Target, an Mth938-like domain-containing protein from Alphaproteobacteria: MTTPTDKTLPMPDPSERQVIQSYGDGGFRVSNVRHDGAIIVTASRTVAWADAAVAALAPETMAEEIDVLVIGCGTRATFVTPAIRETFKRRGVALEVADTPAACRTYNILLSEGRRVAAALLPVP

Starting binder, a nanobody numbered sequentially along its chain: QVQLVESGGGSVQAGGSLRLSCAASGSTFFIQIMAWFRQAPGKGREGVAVITSDGKTYDAVKGRFTISQDNAKNTLYLQMNSLKPEDTAMYYCAASFGAPISGDWLDEDLFDYWGQGTQVTVSS

Folding the sequences together gives this model.
Amino acid sequence: MTTPTDKTLPMPDPSERQVIQSYGDGGFRVSNVRHDGAIIVTASRTVAWADAAVAALAPETMAEEIDVLVIGCGTRATFVTPAIRETFKRRGVALEVADTPAACRTYNILLSEGRRVAAALLPVP
Amino acid sequence: QVQLVESGGGSVQAGGSLRLSCAASGSTFFIQIMAWFRQAPGKGREGVAVITSDGKTYDAVKGRFTISQDNAKNTLYLQMNSLKPEDTAMYYCAASFGAPISGDWLDEDLFDYWGQGTQVTVSS
Repeated sequence: MTTPTDKTLPMPDPSERQVIQSYGDGGFRVSNVRHDGAIIVTASRTVAWADAAVAALAPETMAEEIDVLVIGCGTRATFVTPAIRETFKRRGVALEVADTPAACRTYNILLSEGRRVAAALLPVP
Repeated sequence: QVQLVESGGGSVQAGGSLRLSCAASGSTFFIQIMAWFRQAPGKGREGVAVITSDGKTYDAVKGRFTISQDNAKNTLYLQMNSLKPEDTAMYYCAASFGAPISGDWLDEDLFDYWGQGTQVTVSS
């Protein structure tokens, strides 16, 4: 018998959530699916990041309510302007900016803590 | 939130064996790799062995130490054979929520969760 709340949980089972498993070779493995190129990940879905540009990110890009957006800037973290941070802050979204390897781990950590998190990830070799 | 608790350390004569255990609890579904590290007094922490969630392993102490896991019990093991005094160290269990496809899996910067350590002392 699982815990009394397993069948009544308001969010998906951990096995149903999008989990970033590995990164490299220009892409990602997310919940056993390979994705080439830049991606946007939420707990419910993974899609191609068409613009692949941090400067083009807006709260509308995420398509679901989140509290944190993790930005993976490729091999090295890059600067995100105060104007972009303020745009997301007005919608209640904190930005976490890191290189892509750290961003992948941060996304999974926040997801495991029950946070509403998304990741926008540029690939690494 | 992952908690890691090591056990199985102790004192042993050179040539002996020990098996270390690491019990993982919490959000263990998100773990992509687990590893053993060790730190001798006055030295940096170094990687000993790593295992991926799909069972691939890499060992720095080939032929003497074997990493394994029991997924049903969320337990990581390190079997240490033919122990030498230079193996004396604090041994740590570590876990990461991400795995590079290639590169150095024993880089301690990959690991976000650490146990408190268990001491291994090998006397001559």

All structures and changes in binding described here are computed, not measured.

## Variant 1: F97W/I101N

With F97W/I101N in CDR3, the binder is predicted to bind far less avidly than the starting design, which serves as the reference until a variant improves on it. In the reference, F97 lies against target N108 and I109 and hydrogen-bonds to N108 through its backbone. I101 rests on target Y23 and G24, pairing its backbone with that of Y23. The variant has no reliable modelled pose, so either the larger ring or the loss of a nonpolar side chain could be responsible.

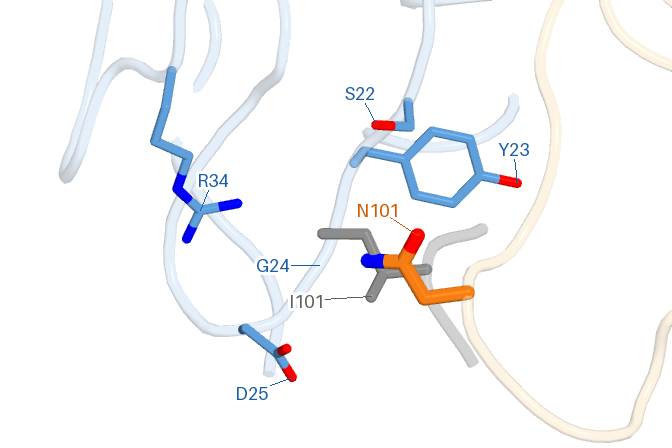
I101N overlaid on the reference pose near target Y23 and G24, with the old side chain gray, the new one orange and target residues blue. The close-ups each come from a single predicted structure, whose polar contacts are dashed; some don't hold up in repeat predictions, and the text doesn't count them.

## Variant 2: S96Q/A99L

S96Q/A99L greatly weakens the predicted interaction. In the reference CDR3, S96 only grazes target R105, while A99 makes backbone-to-backbone hydrogen bonds with target Q21 and Y23. Both replacements add bulk, which might disturb the close approach that such bonds need, but no dependable pose emerges to show it.

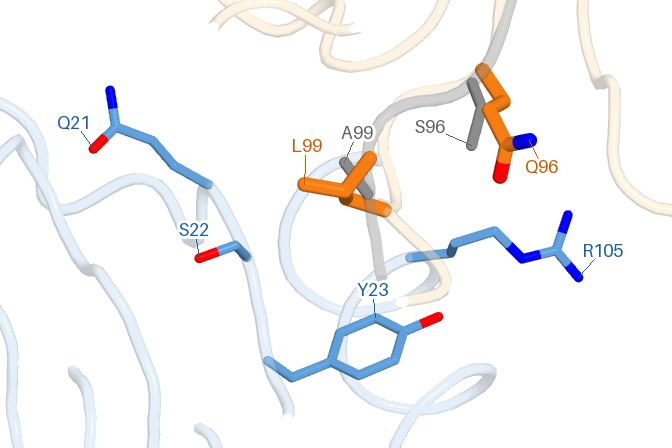
S96Q/A99L with target Q21, S22, Y23 and R105.

## Variant 3: F30L/S96N

Benchmarked against the reference, F30L/S96N ranks far lower for predicted binding. F30, in CDR1, sits against target V19, L111 and S112, a largely nonpolar patch well suited to a broad ring. Leucine may cover it less fully, or asparagine may fit poorly at 96. The pose is again too uncertain to decide between these readings.

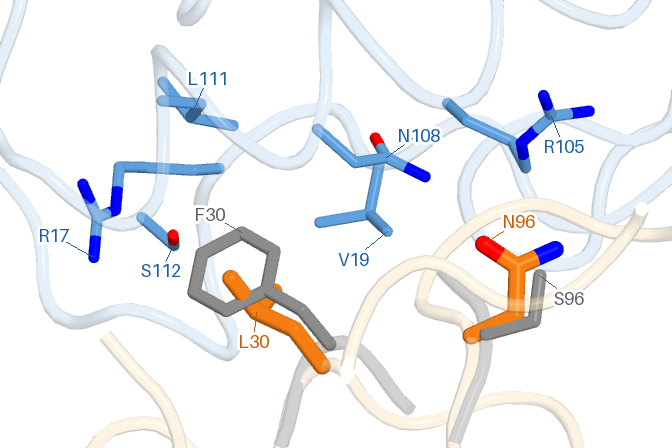
F30L/S96N overlaid on the reference pose, with target V19, R105, L111 and S112.

## Variant 4: G98A/S102Y

With G98A/S102Y, the binder is expected to bind more avidly, and this variant becomes the reference. G98 merely brushes target Q21, Y23 and R105, whereas the methyl group of A98 nestles against Y23, C104 and R105. Further along CDR3, S102 has no lasting contact, but Y102 reaches target D25. Alanine plausibly fills a small hollow and stiffens the loop while tyrosine adds contact surface, though their shares cannot be separated.

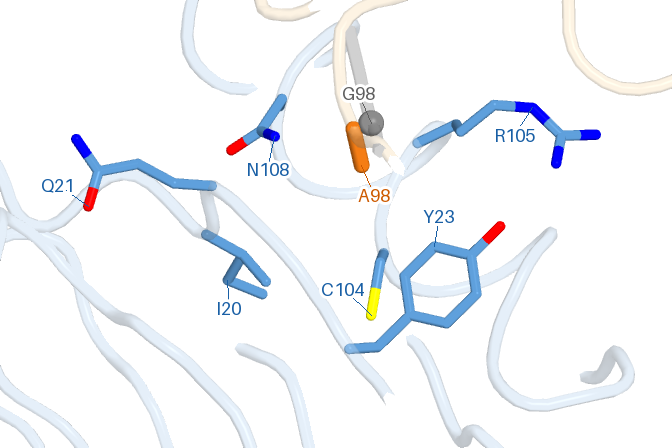
G98A among target Q21, Y23, C104 and R105.

## Variant 5: F29I/A98L

The computed effect of F29I/A98L is a much weaker interaction. In CDR1, I29 touches target P14 and S15 as F29 does. L98 keeps the contacts of alanine and extends to target I20 and Q21, but its neighbours rearrange. Binder A99 loses its backbone pairing with Y23, the backbones of A99 and I101 bond to target S22, and I101 meets D25. Binder Y113 also leaves target I109. Leucine appears to overfill the hollow and displace the loop, so its extra contacts may come at the cost of more useful ones.

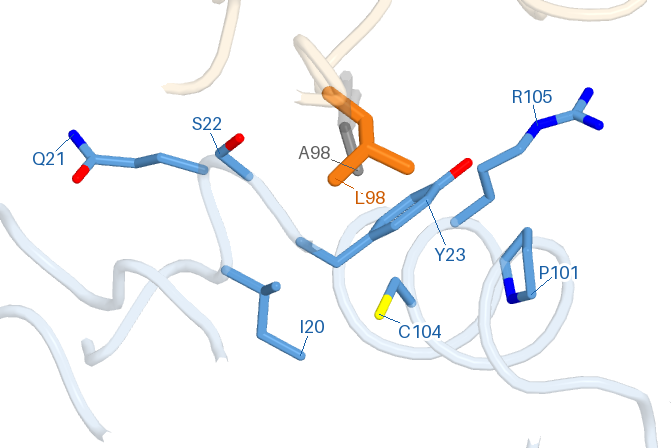
A98L among target I20, Q21, Y23, C104 and R105.

## Variant 6: I101V/Y113H

Set beside the reference, I101V/Y113H ranks about equally for predicted binding and is not kept. V101 preserves both the backbone pairing with target Y23 and the packing on Y23 and G24. H113, at the end of CDR3, leans on target I109 as tyrosine does. A shorter branched side chain and a smaller ring seem able to do the same jobs.

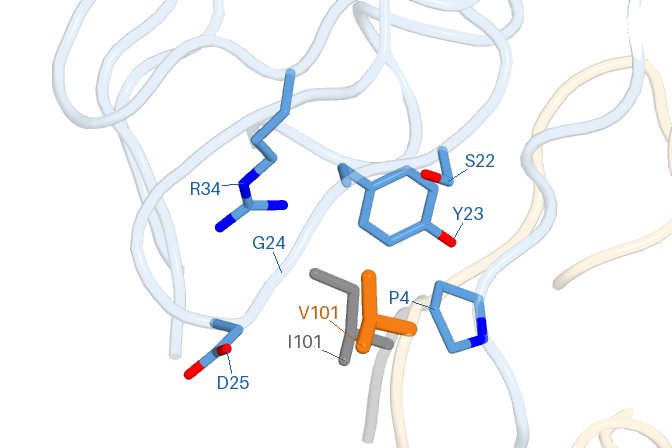
I101V beside target S22, Y23, G24 and D25.

## Variant 7: A98L/I101V

With A98L/I101V, the binder is predicted to bind far less avidly. L98 again reaches target I20, and V101 keeps its contacts while adding a backbone bond to target S22. As in variant 5, binder A99 trades its pairing with Y23 for a bond to S22, and binder Y113 parts from I109. Since valine is tolerated in variant 6, the repeated disturbance points to leucine at 98.

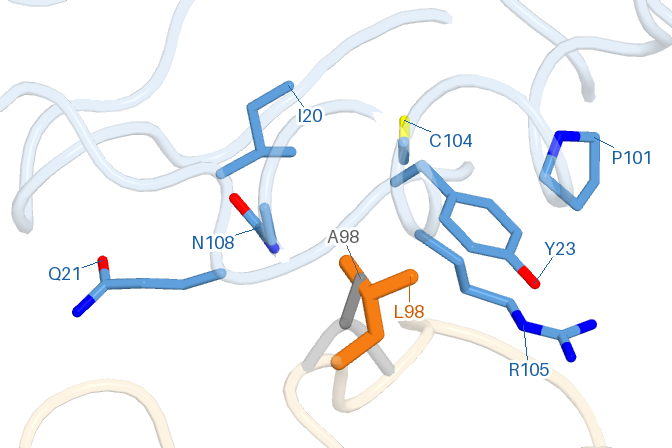
A98L with target I20, Y23, C104 and R105.

## Variant 8: A99L/Y113I

A99L/Y113I sharply weakens the modelled interaction. L99 retains the backbone bonds to target Q21 and Y23 and adds packing on S22, but I113 loses the contact that tyrosine makes with target I109. Elsewhere, binder S27 bonds to the backbone of target S112, and binder F97 meets R105. The missing ring at 113 may matter. So may bulk at 99, since both variants carrying leucine there fare poorly, though the contacts show no evident fault.

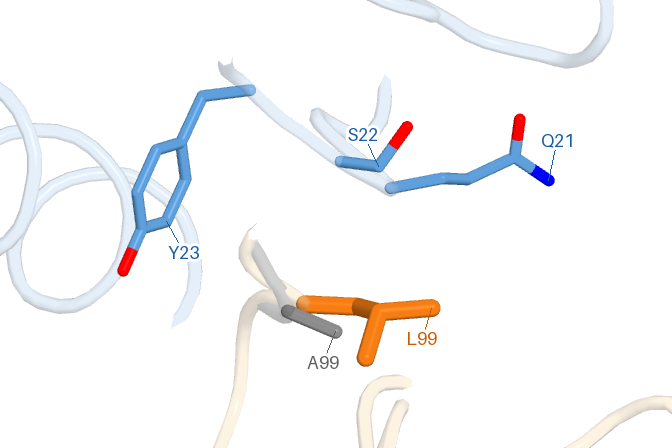
A99L alongside target Q21, S22 and Y23.

## Variant 9: F97Y/D112Y

Compared with the reference, F97Y/D112Y ranks far lower for predicted binding. Y97 keeps the contacts of phenylalanine with target N108 and I109 and also reaches target S112. In CDR3, Y112 still touches I109 but cannot make the salt bridge that D112 forms with target R105. Losing this charge pair is the most visible explanation, although the added hydroxyl at 97 could carry its own cost.

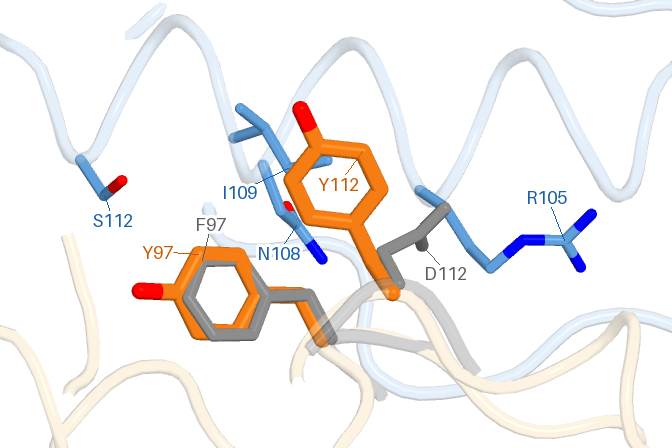
F97Y/D112Y with target R105, N108, I109 and S112.

## Variant 10: F29Y/I33L

With F29Y/I33L in CDR1, the binder is expected to bind more avidly, and both replacements pass into the new reference. Y29 lies on target P14 and S15 just as phenylalanine does, and neither isoleucine nor leucine at 33 makes steady contact with the target. The contacts therefore leave the gain unexplained. A subtle change in how the loop is supported is one possibility.

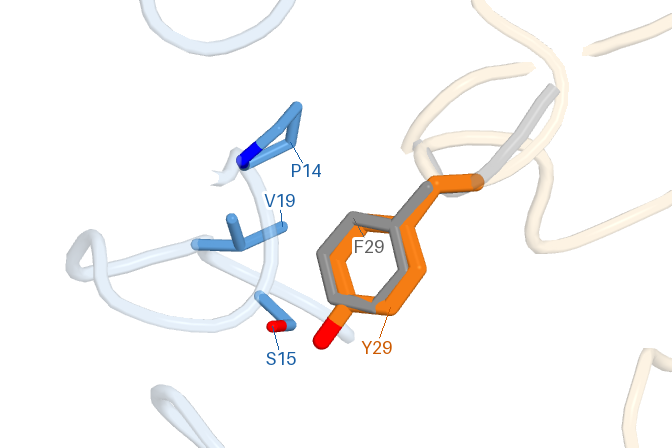
F29Y near target P14, S15 and V19.

## Variant 11: Y29R/F30G

Y29R/F30G is predicted to weaken the interaction greatly. R29 stays on target P14 but lets go of S15, while G30 gives up all the packing of phenylalanine on target V19, L111 and S112. Uncovering that patch is probably the larger loss, and glycine may also loosen CDR1.

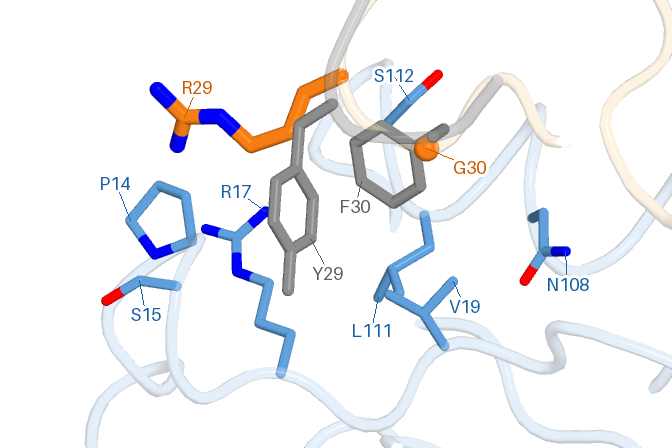
Y29R/F30G with target P14, S15, V19, L111 and S112.

## Variant 12: Y102S/D112N

Against the reference, Y102S/D112N ranks far lower for computed binding. S102 scarcely reaches target D25, on which tyrosine rests. N112 keeps its contact with target I109 but, being neutral, forfeits the salt bridge to R105. Binder Y113 also loses I109, while F30 gains target N108. Asparagine is close to aspartate in shape, so any cost at 112 probably reflects charge.

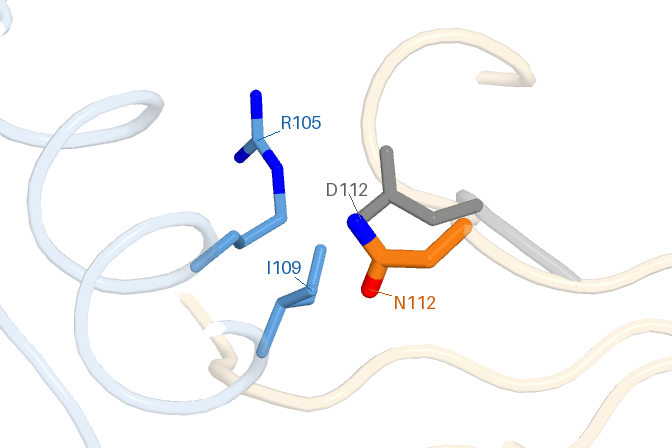
D112N near target R105 and I109, with the reference binder overlaid on the new pose.

## Variant 13: Y102F/D112N

With Y102F/D112N, the binder is predicted to bind less avidly. F102 preserves the packing on target D25, leaving the broken salt bridge to R105 as the likeliest cause. The decline is milder than in variant 12, which differs only at 102, so a ring there serves better than serine, at least when the bridge is absent.

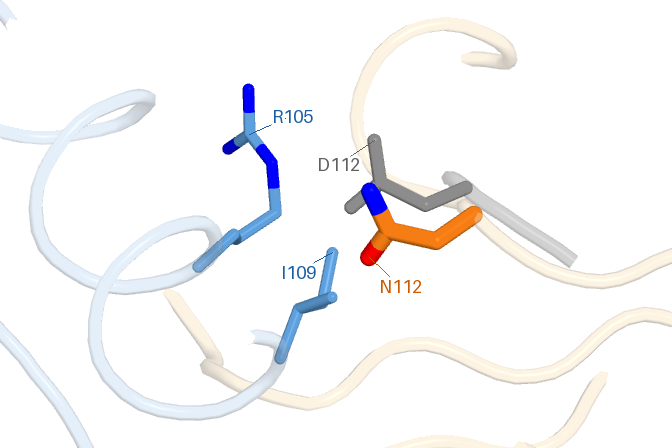
D112N beside target R105 and I109.

## Variant 14: Q32E/Y102D

Q32E/Y102D leaves the predicted interaction about where it is, and the reference stands. In CDR1, E32 lies against target Q21 as glutamine does, and binder F30 picks up target N108. D102 places a negative charge near target D25, which would ordinarily be unfavorable. The contacts do not show why this is tolerated. Water may screen the charges, or E32 may compensate, but a ring at 102 is evidently not indispensable.

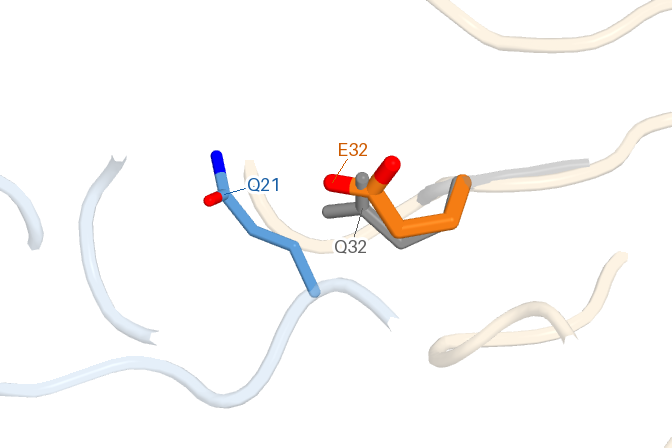
Q32E next to target Q21.

## Variant 15: Y29S/S96G

Benchmarked against the reference, Y29S/S96G ranks about the same for predicted binding and is not carried forward. S29 loses the packing on target P14 and S15, G96 loses the faint touch on target R105, and binder F30 again gains N108. Neither lost contact seems essential. The tolerance of serine at 29 also cautions against crediting the gain in variant 10 to tyrosine alone.

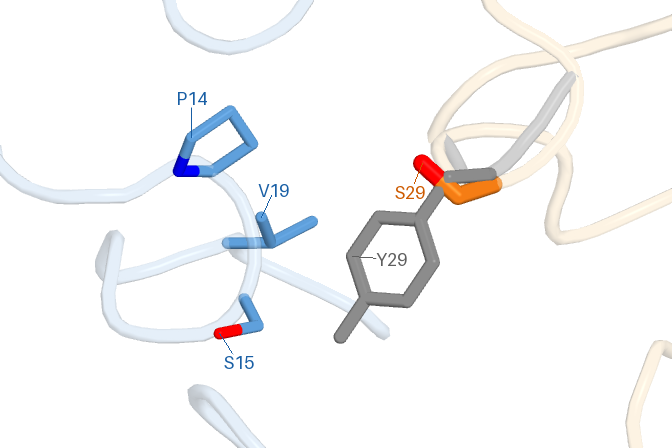
Y29S near target P14, S15 and V19.

## Variant 16: Y29R/D109E

With Y29R/D109E, the binder is expected to bind much as before, so the reference is retained. R29 loses target S15 but touches P14 and hydrogen-bonds to its backbone. In CDR3, E109 keeps the bond that D109 makes to target R105, as befits a contact made through the binder's backbone. The tolerance of arginine at 29 suggests that F30G drives the decline in variant 11.

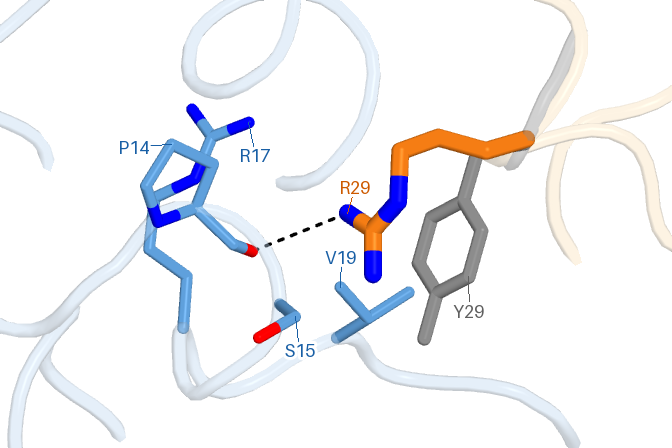
Y29R with target P14, S15, R17 and V19.

## The resulting design

The best design overall is variant 10, which carries F29Y/I33L/G98A/S102Y. It ranks far above the start for predicted binding, and its interface is modelled with confidence.

Final sequence: QVQLVESGGGSVQAGGSLRLSCAASGSTYFIQLMAWFRQAPGKGREGVAVITSDGKTYDAVKGRFTISQDNAKNTLYLQMNSLKPEDTAMYYCAASFAAPIYGDWLDEDLFDYWGQGTQVTVSS

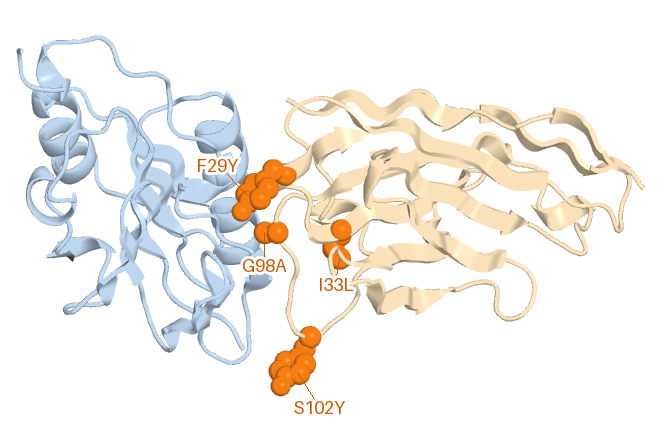
The whole final complex, with the target pale blue, the binder pale orange and the side chains that differ from the start as orange spheres.

## What the target asks of a binder

The predictions favor a CDR3 that lies closely along the target's strand at Q21 to Y23, held by the backbones of binder A99 and I101, with P100 resting on Y23. Alanine suits 98, where leucine appears to displace this pairing. Alanine is also the safer choice at 99, and isoleucine or valine serves at 101.

On the neighbouring helix, the predictions favor a negative charge at binder 112 to meet target R105, which also bonds to the backbones of binder D109 and L110. Aromatic rings cover the surrounding surface: F97 on target N108 and I109, tyrosine or histidine at 113 on I109, and F30 on V19, L111 and S112. Binder positions 29, 32, 102 and 109 appear more forgiving, although serine at 102 does less well than a ring.

The replacements to avoid, on these predictions, are those that crowd 98, neutralize 112 or strip the ring from 30. Larger side chains at 96, 97 and 99, asparagine at 101 and isoleucine at 113 also warrant caution, though each occurs only alongside another replacement that could share the blame.